A glutamate sits on a helix of our target, and the starting nanobody meets it with a run of backbone hydrogen bonds. The target is an RpiR family transcriptional regulator from Ligilactobacillus saerimneri, possibly just one domain of it. Everything we are about to see, structures and outcomes alike, comes from computer predictions assessed at the interface, and none of it is measured.

Here is the target: MNDQNIINVIYSKLAGMRPTDQKIAQVLLEDPTRAVDFTISQLARLATVSDASVTRFCKSLALTGFHQLKIELAKAANDQTNYYQQVNADNIQKSIG

And here is the starting nanobody: QVQLVESGGGLVQAGGSLRLSCAASGITISNSKMAWYRQDPGKQRALVARILGKIAINYDDSVKGRFTISRDNAKNTVHLQMNSLKPEDTAVYYCNAISIDDLPDYWGQGTQVTVSS

Here is the predicted structure of the unmutated complex.
């Protein structure tokens, strides 16, 4: 479904992401509600990547940049059927190796 | 005031194991990115392992399968279990913390790990 919330999109793409993108994705998946309030610098530092890497990550998800990512995260935070209730951390770690 | 105190380093023969511990005060490790770095003489500190939660756990390729980072939230302590140690693992190991809510880096004083052949 192309209108899936951004968290489900990130999860579905996770195993195929470049290592840098995986590090960013993992931070977002850890606590998406909290991620809504990150600055680009906070996300980059938590993921151990550059700000530029965060921007490239957003564009790889067909987003215009970090601002649009935050909008999509805020939409996902209101979704009570969030993906994390259906999958545990061990499955995510296995999928990225 | 934030303090990070490493322990558990020492001299061990190749193939052996060590368990490093980092006891934190002034910061809650369950709300922090915790990491272990190593430093060789004359070089910058290099990431060995990091843990933010259950999902964001990453290792340098040279230690995957041998080292495990973990947190004990009840004791506010982070660990690095170092198995199958090699002479090239010899370094000073530092604990590092970044709070999710506020981003100054905090560093311990380091603990020496020496692996003899």
């Amino acid at each position: 479904m192309n209108d899936q919330n951004i968290i489900n999109v990130i999860y579905s793409k996770l195993a195929g992401m470049r290592p840098t993108d995986q590090k960013i994705a993992q931070v977002l998946l850890e606590d998406p509600t909290r991620a809504v309030d990150f600055t680009i610098s906070q996300l980059a530092r938590l993921a151990t990547v550059s700000d530029a890497s965060v921007t490239r990550f957003c564009k790889s998800l067909a987003l215009t940049g970090f601002h649009q990512l935050k909008i999509e995260l805020a939409k996902a935070a209101n979704d009570q059927t969030n993906y994390y209730q259906q999958v545990n951390a061990d499955n995510i770690q296995k999928s990225i190796g | 005031q934030v303090q990070l105190v490493e322990s558990g380093g020492g001299l061990v023969q190749a193939g052996g194991s060590l368990r490093l511990s980092c006891a934190a005060s002034g910061i809650t490790i369950s709300n922090s990115k915790m990491a272990w770095y190593r430093q060789d003489p004359g070089k910058q500190r290099a990431l060995v392992a990091r843990i933010l939660g259950k999902i964001a756990i990453n290792y340098d390729d040279s230690v995957k399968g041998r080292f495990t980072i973990s947190r004990d939230n009840a004791k506010n302590t982070v660990h690095l279990q170092m198995n199958s140690l090699k002479p090239e693992d010899t370094a000073v190991y530092y604990c590092n913390a970044i709070s999710i809510d506020d981003l100054p880096d905090y560093w311990g004083q380091g603990t020496q790990v020496t692996v003899s052949s």

We number straight along each chain, without an antibody scheme. Our glutamate is E30, and the binder's CDR2 lies across it, with I55 nestled among target residues Q26, L29, E30, A89 and I92. CDR1 reaches the target's R34, L46 and T48, while CDR3 covers a patch running from R34 to L46. Every substitution is in the binder, and each trial is made from, and compared with, the best design so far, which we call the incumbent.

## Trial 1: CDR2 and CDR3

L52F+L103H probably leaves the binder holding the target less tightly. In CDR2, the phenylalanine keeps leucine's contacts with target V27 and E30 and also reaches L46. In CDR3, the histidine gains a hydrogen bond to target Q42 but stops resting against R45. Meanwhile the binder's A56 loses its backbone bond to E30, so the larger ring may be nudging CDR2 aside. We keep the starting design.

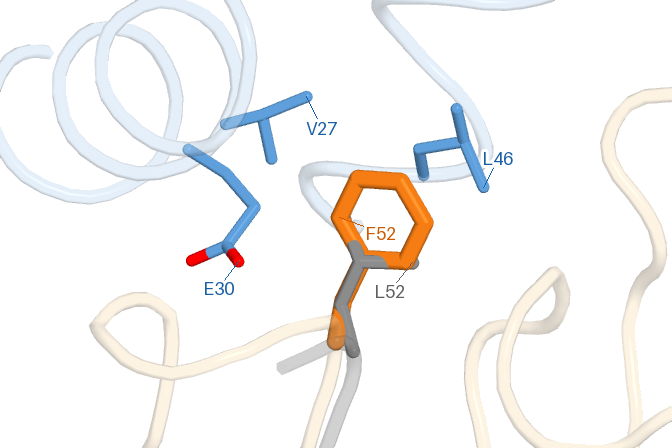
L52F beside target V27, E30 and L46, with the old side chain in gray, the new one in orange and target residues in blue. The close-ups each come from a single predicted structure, whose polar contacts are dashed; the discussion ignores those that don't recur across predictions.

## Trial 2: Along CDR2

L52G+K54R+I55K+I57V yields a binder predicted to grip far less firmly than the incumbent. The model cannot place it with confidence, so we reason from the old contacts. Glycine removes the side chain that covered target V27, and lysine brings a charge to the largely hydrophobic spot by L29 and I92. Either could be costly.

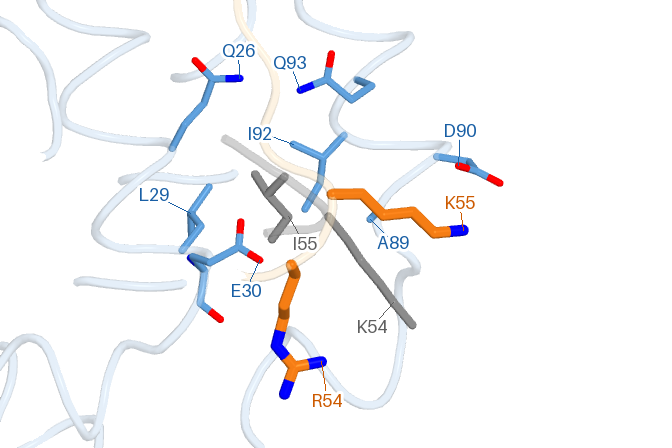
I55K and K54R, overlaid on the incumbent's pose, near target Q26, L29, E30, A89 and I92.

## Trial 3: Polar contacts

Carrying N58G+I100L+D101G+D105N, the binder is expected to be impaired in binding. Its salt bridges from D101 to target R34 and from D105 to R45 disappear, as does the hydrogen bond from N58 to Q26. Leucine at 100 still meets target R34 and L46 but misses F38. The binder's R50 picks up Q26, apparently too little compensation, though we cannot say which loss matters most.

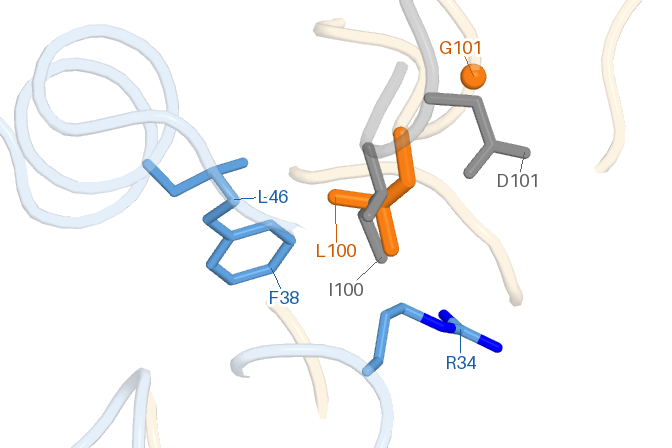
I100L and D101G with target R34, F38 and L46.

## Trial 4: Tryptophans

K33W+R50W+K54T+P104D probably makes binding much weaker. No reliable complex emerges. In the incumbent, K33 of CDR1 lies against target L46 and hydrogen-bonds to T48, while R50 of CDR2 grazes the same region. Tryptophans at both positions may simply overcrowd it, although the other substitutions could contribute.

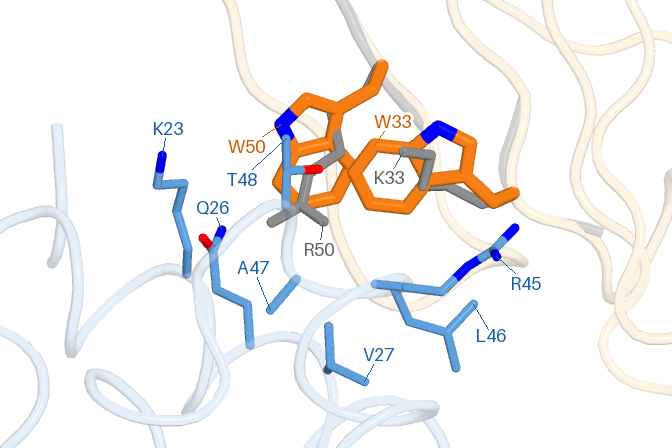
K33W and R50W, overlaid on the incumbent's pose, near target K23, L46, A47 and T48.

## Trial 5: Position 57

I57N gives a binder whose predicted grip is far looser than the incumbent's. Its position on the target becomes uncertain, yet I57 only brushes target Q26 and Q93, so the contacts do not explain the loss. Perhaps the isoleucine supports the shape of CDR2 in a way that a polar asparagine cannot.

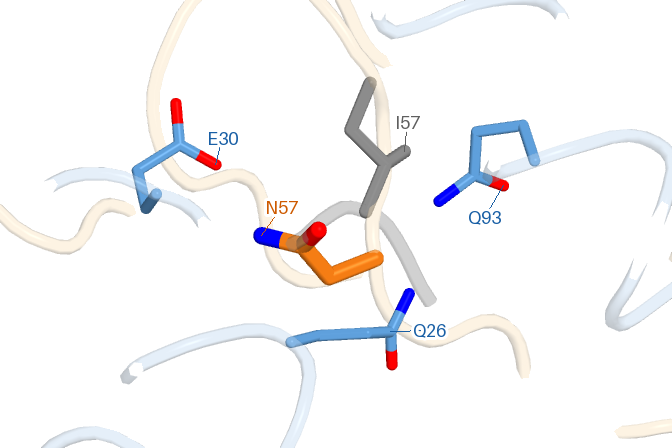
I57N, overlaid on the incumbent's pose, with target Q26, E30 and Q93.

## Trial 6: Position 55

With I55V, the binder's modelled binding is impaired. Valine, one carbon smaller, still sits among target L29, E30, A89 and I92, but it loses side-chain contact with Q26 and the backbone bond to Q93. The binder's neighboring L52 and A56 also lose contacts with E30. It seems that isoleucine's fuller fit helps seat the whole loop.

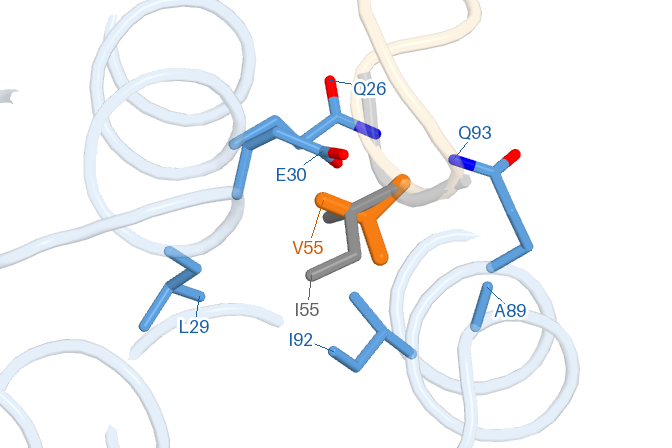
I55V among target Q26, L29, E30, A89, I92 and Q93.

## Trial 7: Position 58

N58R probably leaves the binder far less tightly attached. The model offers no trustworthy arrangement for it. The original asparagine hydrogen-bonds to target Q26, close to K23. Arginine is much longer and positively charged, so crowding and repulsion from that lysine are both plausible.

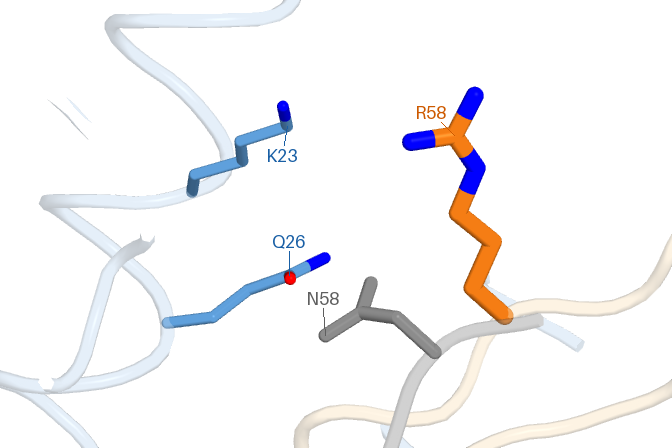
N58R with target K23 and Q26.

## Trial 8: Positions 55 and 101

I55T+D101Q yields a binder computed to grip much less firmly than the incumbent. Again we have no dependable complex to inspect. Threonine branches like isoleucine, but is smaller and brings a hydroxyl toward target L29 and I92. Glutamine removes the charge that paired with target R34. This trial alone cannot separate the effects.

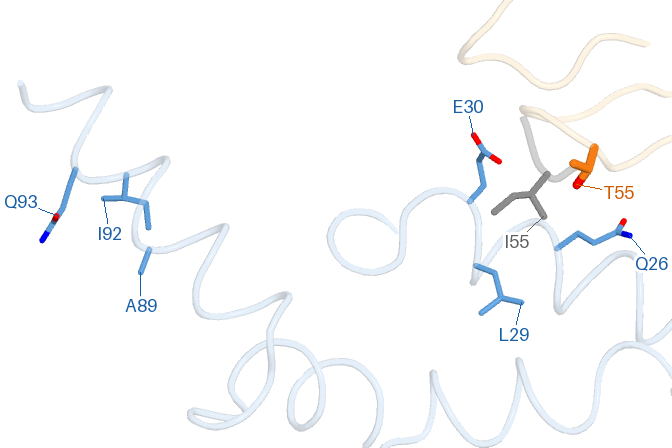
I55T with target Q26, L29, E30, A89, I92 and Q93.

## Trial 9: CDR1 and CDR3

Carrying K33L+D102N+L103G+D105E, the binder is predicted to be severely impaired. Its docking is unresolved. Leucine at 33 cannot make lysine's hydrogen bond to target T48, and glycine at 103 has no side chain to lay across Q42 and R45. Those look like the larger disruptions, since D102 has no consistent target contact and position 105 stays acidic.

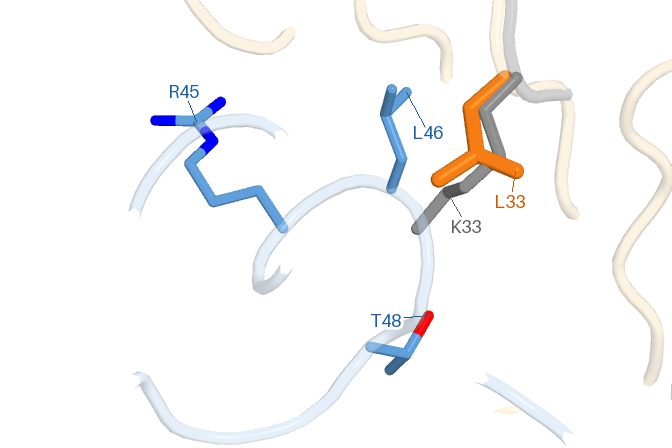
K33L, overlaid on the incumbent's pose, with target R45, L46 and T48.

## Trial 10: Positions 100 and 105

I100V+D105F probably loosens the binder's hold a great deal. The model does not settle on a binding mode. Valine offers less surface to target R34, F38 and L46, and phenylalanine cannot form a salt bridge with R45. CDR3 may therefore be weakened at both of these points together.

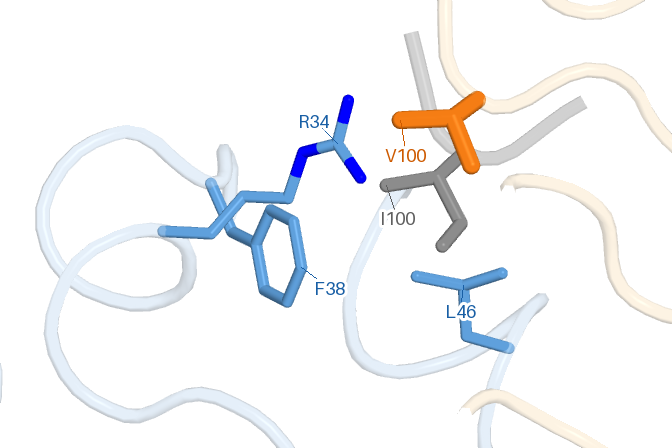
I100V, overlaid on the incumbent's pose, with target R34, F38 and L46.

## Trial 11: CDR2 and position 98

R50W+I55M+N58G+I98E produces a far weaker predicted grip than the incumbent's. No convincing placement appears. Methionine keeps position 55 hydrophobic, but its long, unbranched chain may fit poorly by target A89 and I92. We also have tryptophan at 50 again, no side chain at 58 to reach Q26, and a new charge at the base of CDR3, so the cause stays open.

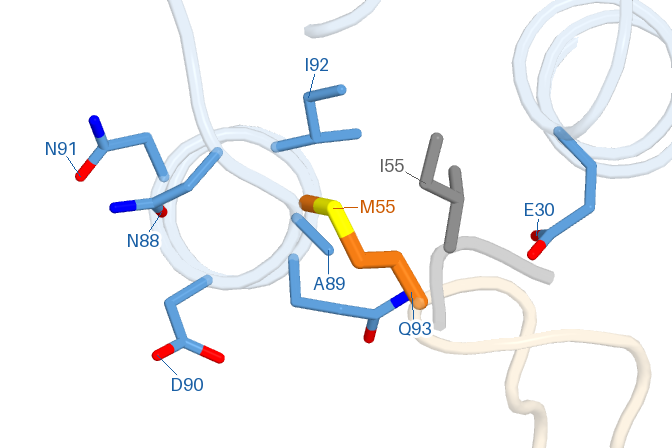
I55M, overlaid on the incumbent's pose, near target E30, A89, I92 and Q93.

## Trial 12: Position 54

With K54P, the binder is expected to be improved in binding. Lysine touches target A89 and makes a backbone hydrogen bond to E30. Proline gives up that bond but rests against both residues, and the binder's R50 gains a bond to the backbone of target K23. Proline's ring restricts the backbone, which may hold CDR2 in a suitable shape. This becomes the incumbent.

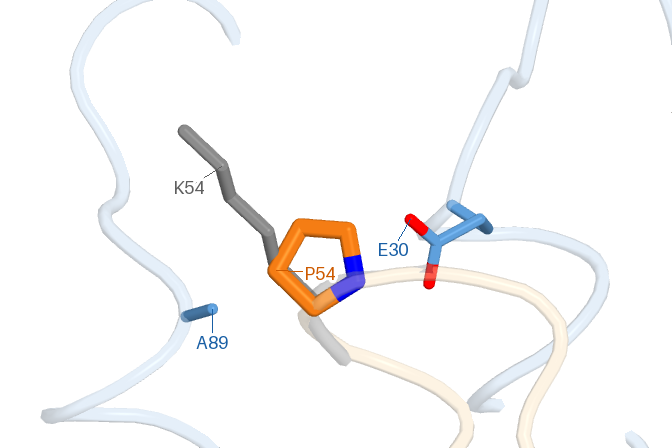
K54P with target E30 and A89.

## Trial 13: Across the CDRs

N31V+R50H+I55V+I100M probably leaves the binder attached less tightly. This time valine at 55 preserves isoleucine's contacts, but histidine at 50 loses arginine's bonds to the backbone of target K23 and L46. Methionine at 100 shifts from target R34 toward Q42, and the binder's D101 and L103 lose their bonds to R34 and R45. New backbone bonds, including one from V31 to target R34, do not appear to offset this.

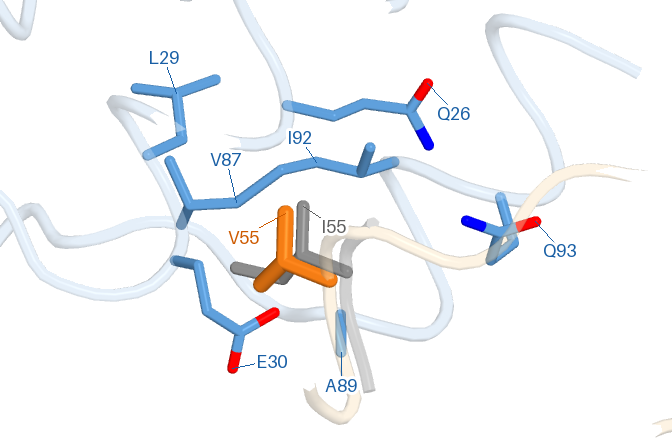
I55V among target Q26, L29, E30, A89, I92 and Q93.

## Trial 14: CDR2 and position 100

R50P+I55R+I57V+I100L yields a binder modelled as gripping far less firmly than the incumbent. We cannot tell where it would sit. Arginine at 55 puts a bulky charged group where isoleucine meets target L29 and I92, echoing the earlier lysine. Proline at 50 removes arginine's hydrogen bonds and may distort the strand leading into CDR2.

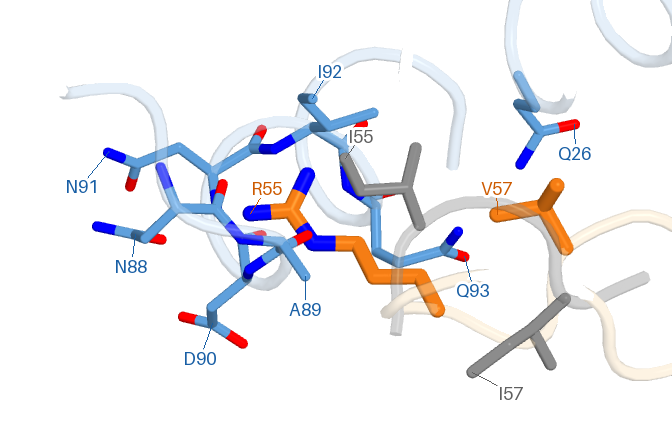
I55R and I57V, overlaid on the incumbent's pose, near target Q26, A89, I92 and Q93.

## Trial 15: Size and charge

Carrying N31D+G53A+I55A+D105R, the binder is greatly impaired in predicted binding. Without a credible complex, we can only list suspects. Alanine at 55 would leave much of isoleucine's space empty, alanine at 53 could strain the turn beside target E30, and arginine at 105 sets a positive charge opposite target R45.

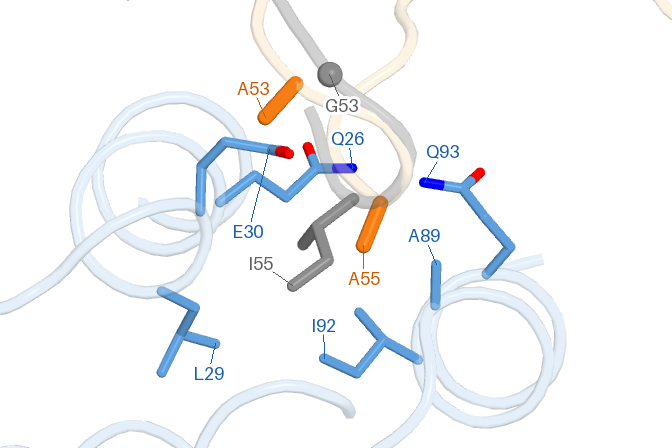
I55A and G53A, overlaid on the incumbent's pose, near target Q26, L29, E30 and I92.

## Trial 16: Positions 50 and 58

R50H+N58A probably lets the binder hold the target more tightly. Histidine stays against target A47 and trades arginine's bonds to the target backbone for one to T48. Alanine keeps contact with target K23 while giving up the bond to Q26. Elsewhere, the binder's K33 gains a bond to the backbone of R45, and D101 loses its salt bridge to R34.

Smaller side chains may let this face settle more comfortably. But R50H also appeared in the weaker trial 13, so context matters and neither substitution gets sole credit. Both join the incumbent.

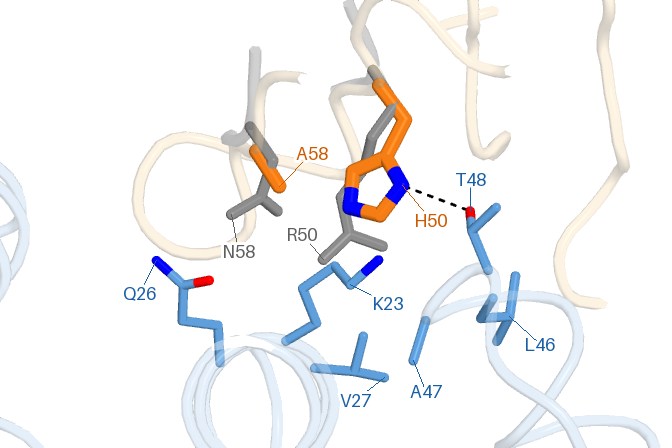
R50H and N58A with target K23, Q26, A47 and T48.

## Trial 17: Along CDR3

S99N+D101Q+P104D+D105E yields a binder predicted to grip more firmly than the incumbent. Glutamate at 105 keeps the salt bridge to target R45, and the binder's L103 now leans against that arginine. Q101 only skims target Q42, while N99 and D104 make no lasting contact. The longer acid may suit R45 better, but nothing isolates it. We carry the whole set forward.

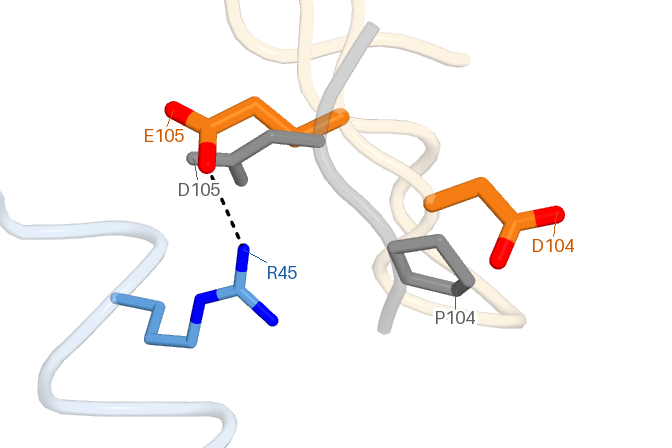
D105E and P104D with target R45.

## Trial 18: Position 98

With I98T, the binder's computed binding is essentially unchanged. Isoleucine and threonine both just graze target R45 and L46, so this edge of the interface seems to tolerate a smaller, more polar residue. The incumbent stays, with its isoleucine.

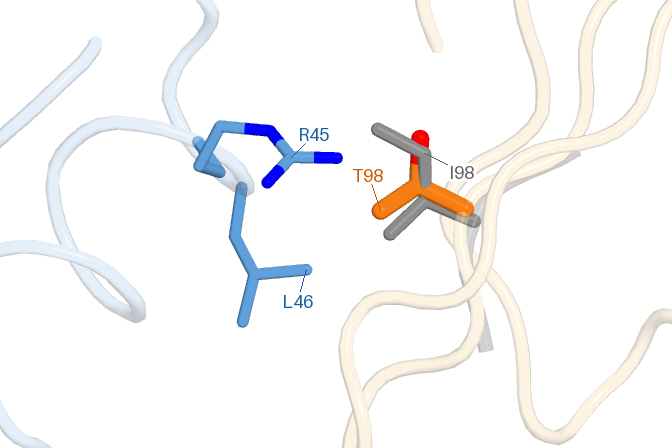
I98T with target R45 and L46.

## Trial 19: Back to position 58

A58L probably leaves the binder holding on less tightly. Leucine touches target K23 as alanine does, but the binder's H50 loses its own contact with K23, and gains around I100 do not seem to compensate. Together with the arginine result, this suggests limited room at 58. We keep alanine.

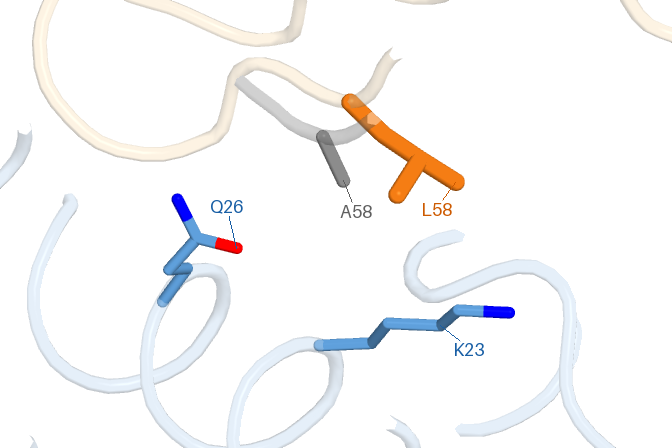
A58L with target K23 and Q26.

## What this target wants

The best design overall comes from trial 17 and carries R50H+K54P+N58A+S99N+D101Q+P104D+D105E. Its interface is confidently modelled, and it is predicted to bind far better than the start.

Here is its sequence: QVQLVESGGGLVQAGGSLRLSCAASGITISNSKMAWYRQDPGKQRALVAHILGPIAIAYDDSVKGRFTISRDNAKNTVHLQMNSLKPEDTAVYYCNAINIQDLDEYWGQGTQVTVSS

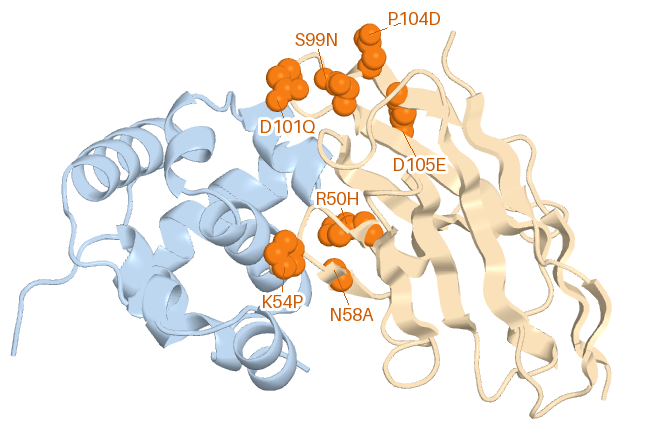
The whole final complex, with the target in pale blue, the binder in pale orange and side chains that differ from the start as orange spheres.

The predictions favor, first, a well-seated CDR2, with backbone bonds from binder positions 55 to 57 reaching target Q26, E30 and Q93. They favor isoleucine at 55, among target L29, A89 and I92: even valine falls short, and every variant with another residue there does worse, though mostly alongside other substitutions. Around it they favor leucine at 52 against target V27, proline at 54, and isoleucine over polar asparagine at 57.

Near target K23 and T48, the preferred combination is a small alanine at 58, with histidine at 50 and lysine at 33 both hydrogen-bonding to T48. In CDR3, it is hydrophobic I100 against target R34 and L46, L103 across Q42 and R45, and an acid at 105 paired with R45. The starting hydrogen bond from 58 and the salt bridge to R34 appear dispensable.

What the predictions steer us away from is bulk at 58, a smaller, polar or charged residue at 55, and combinations that put tryptophan at 50 or remove the acid facing the target's R45.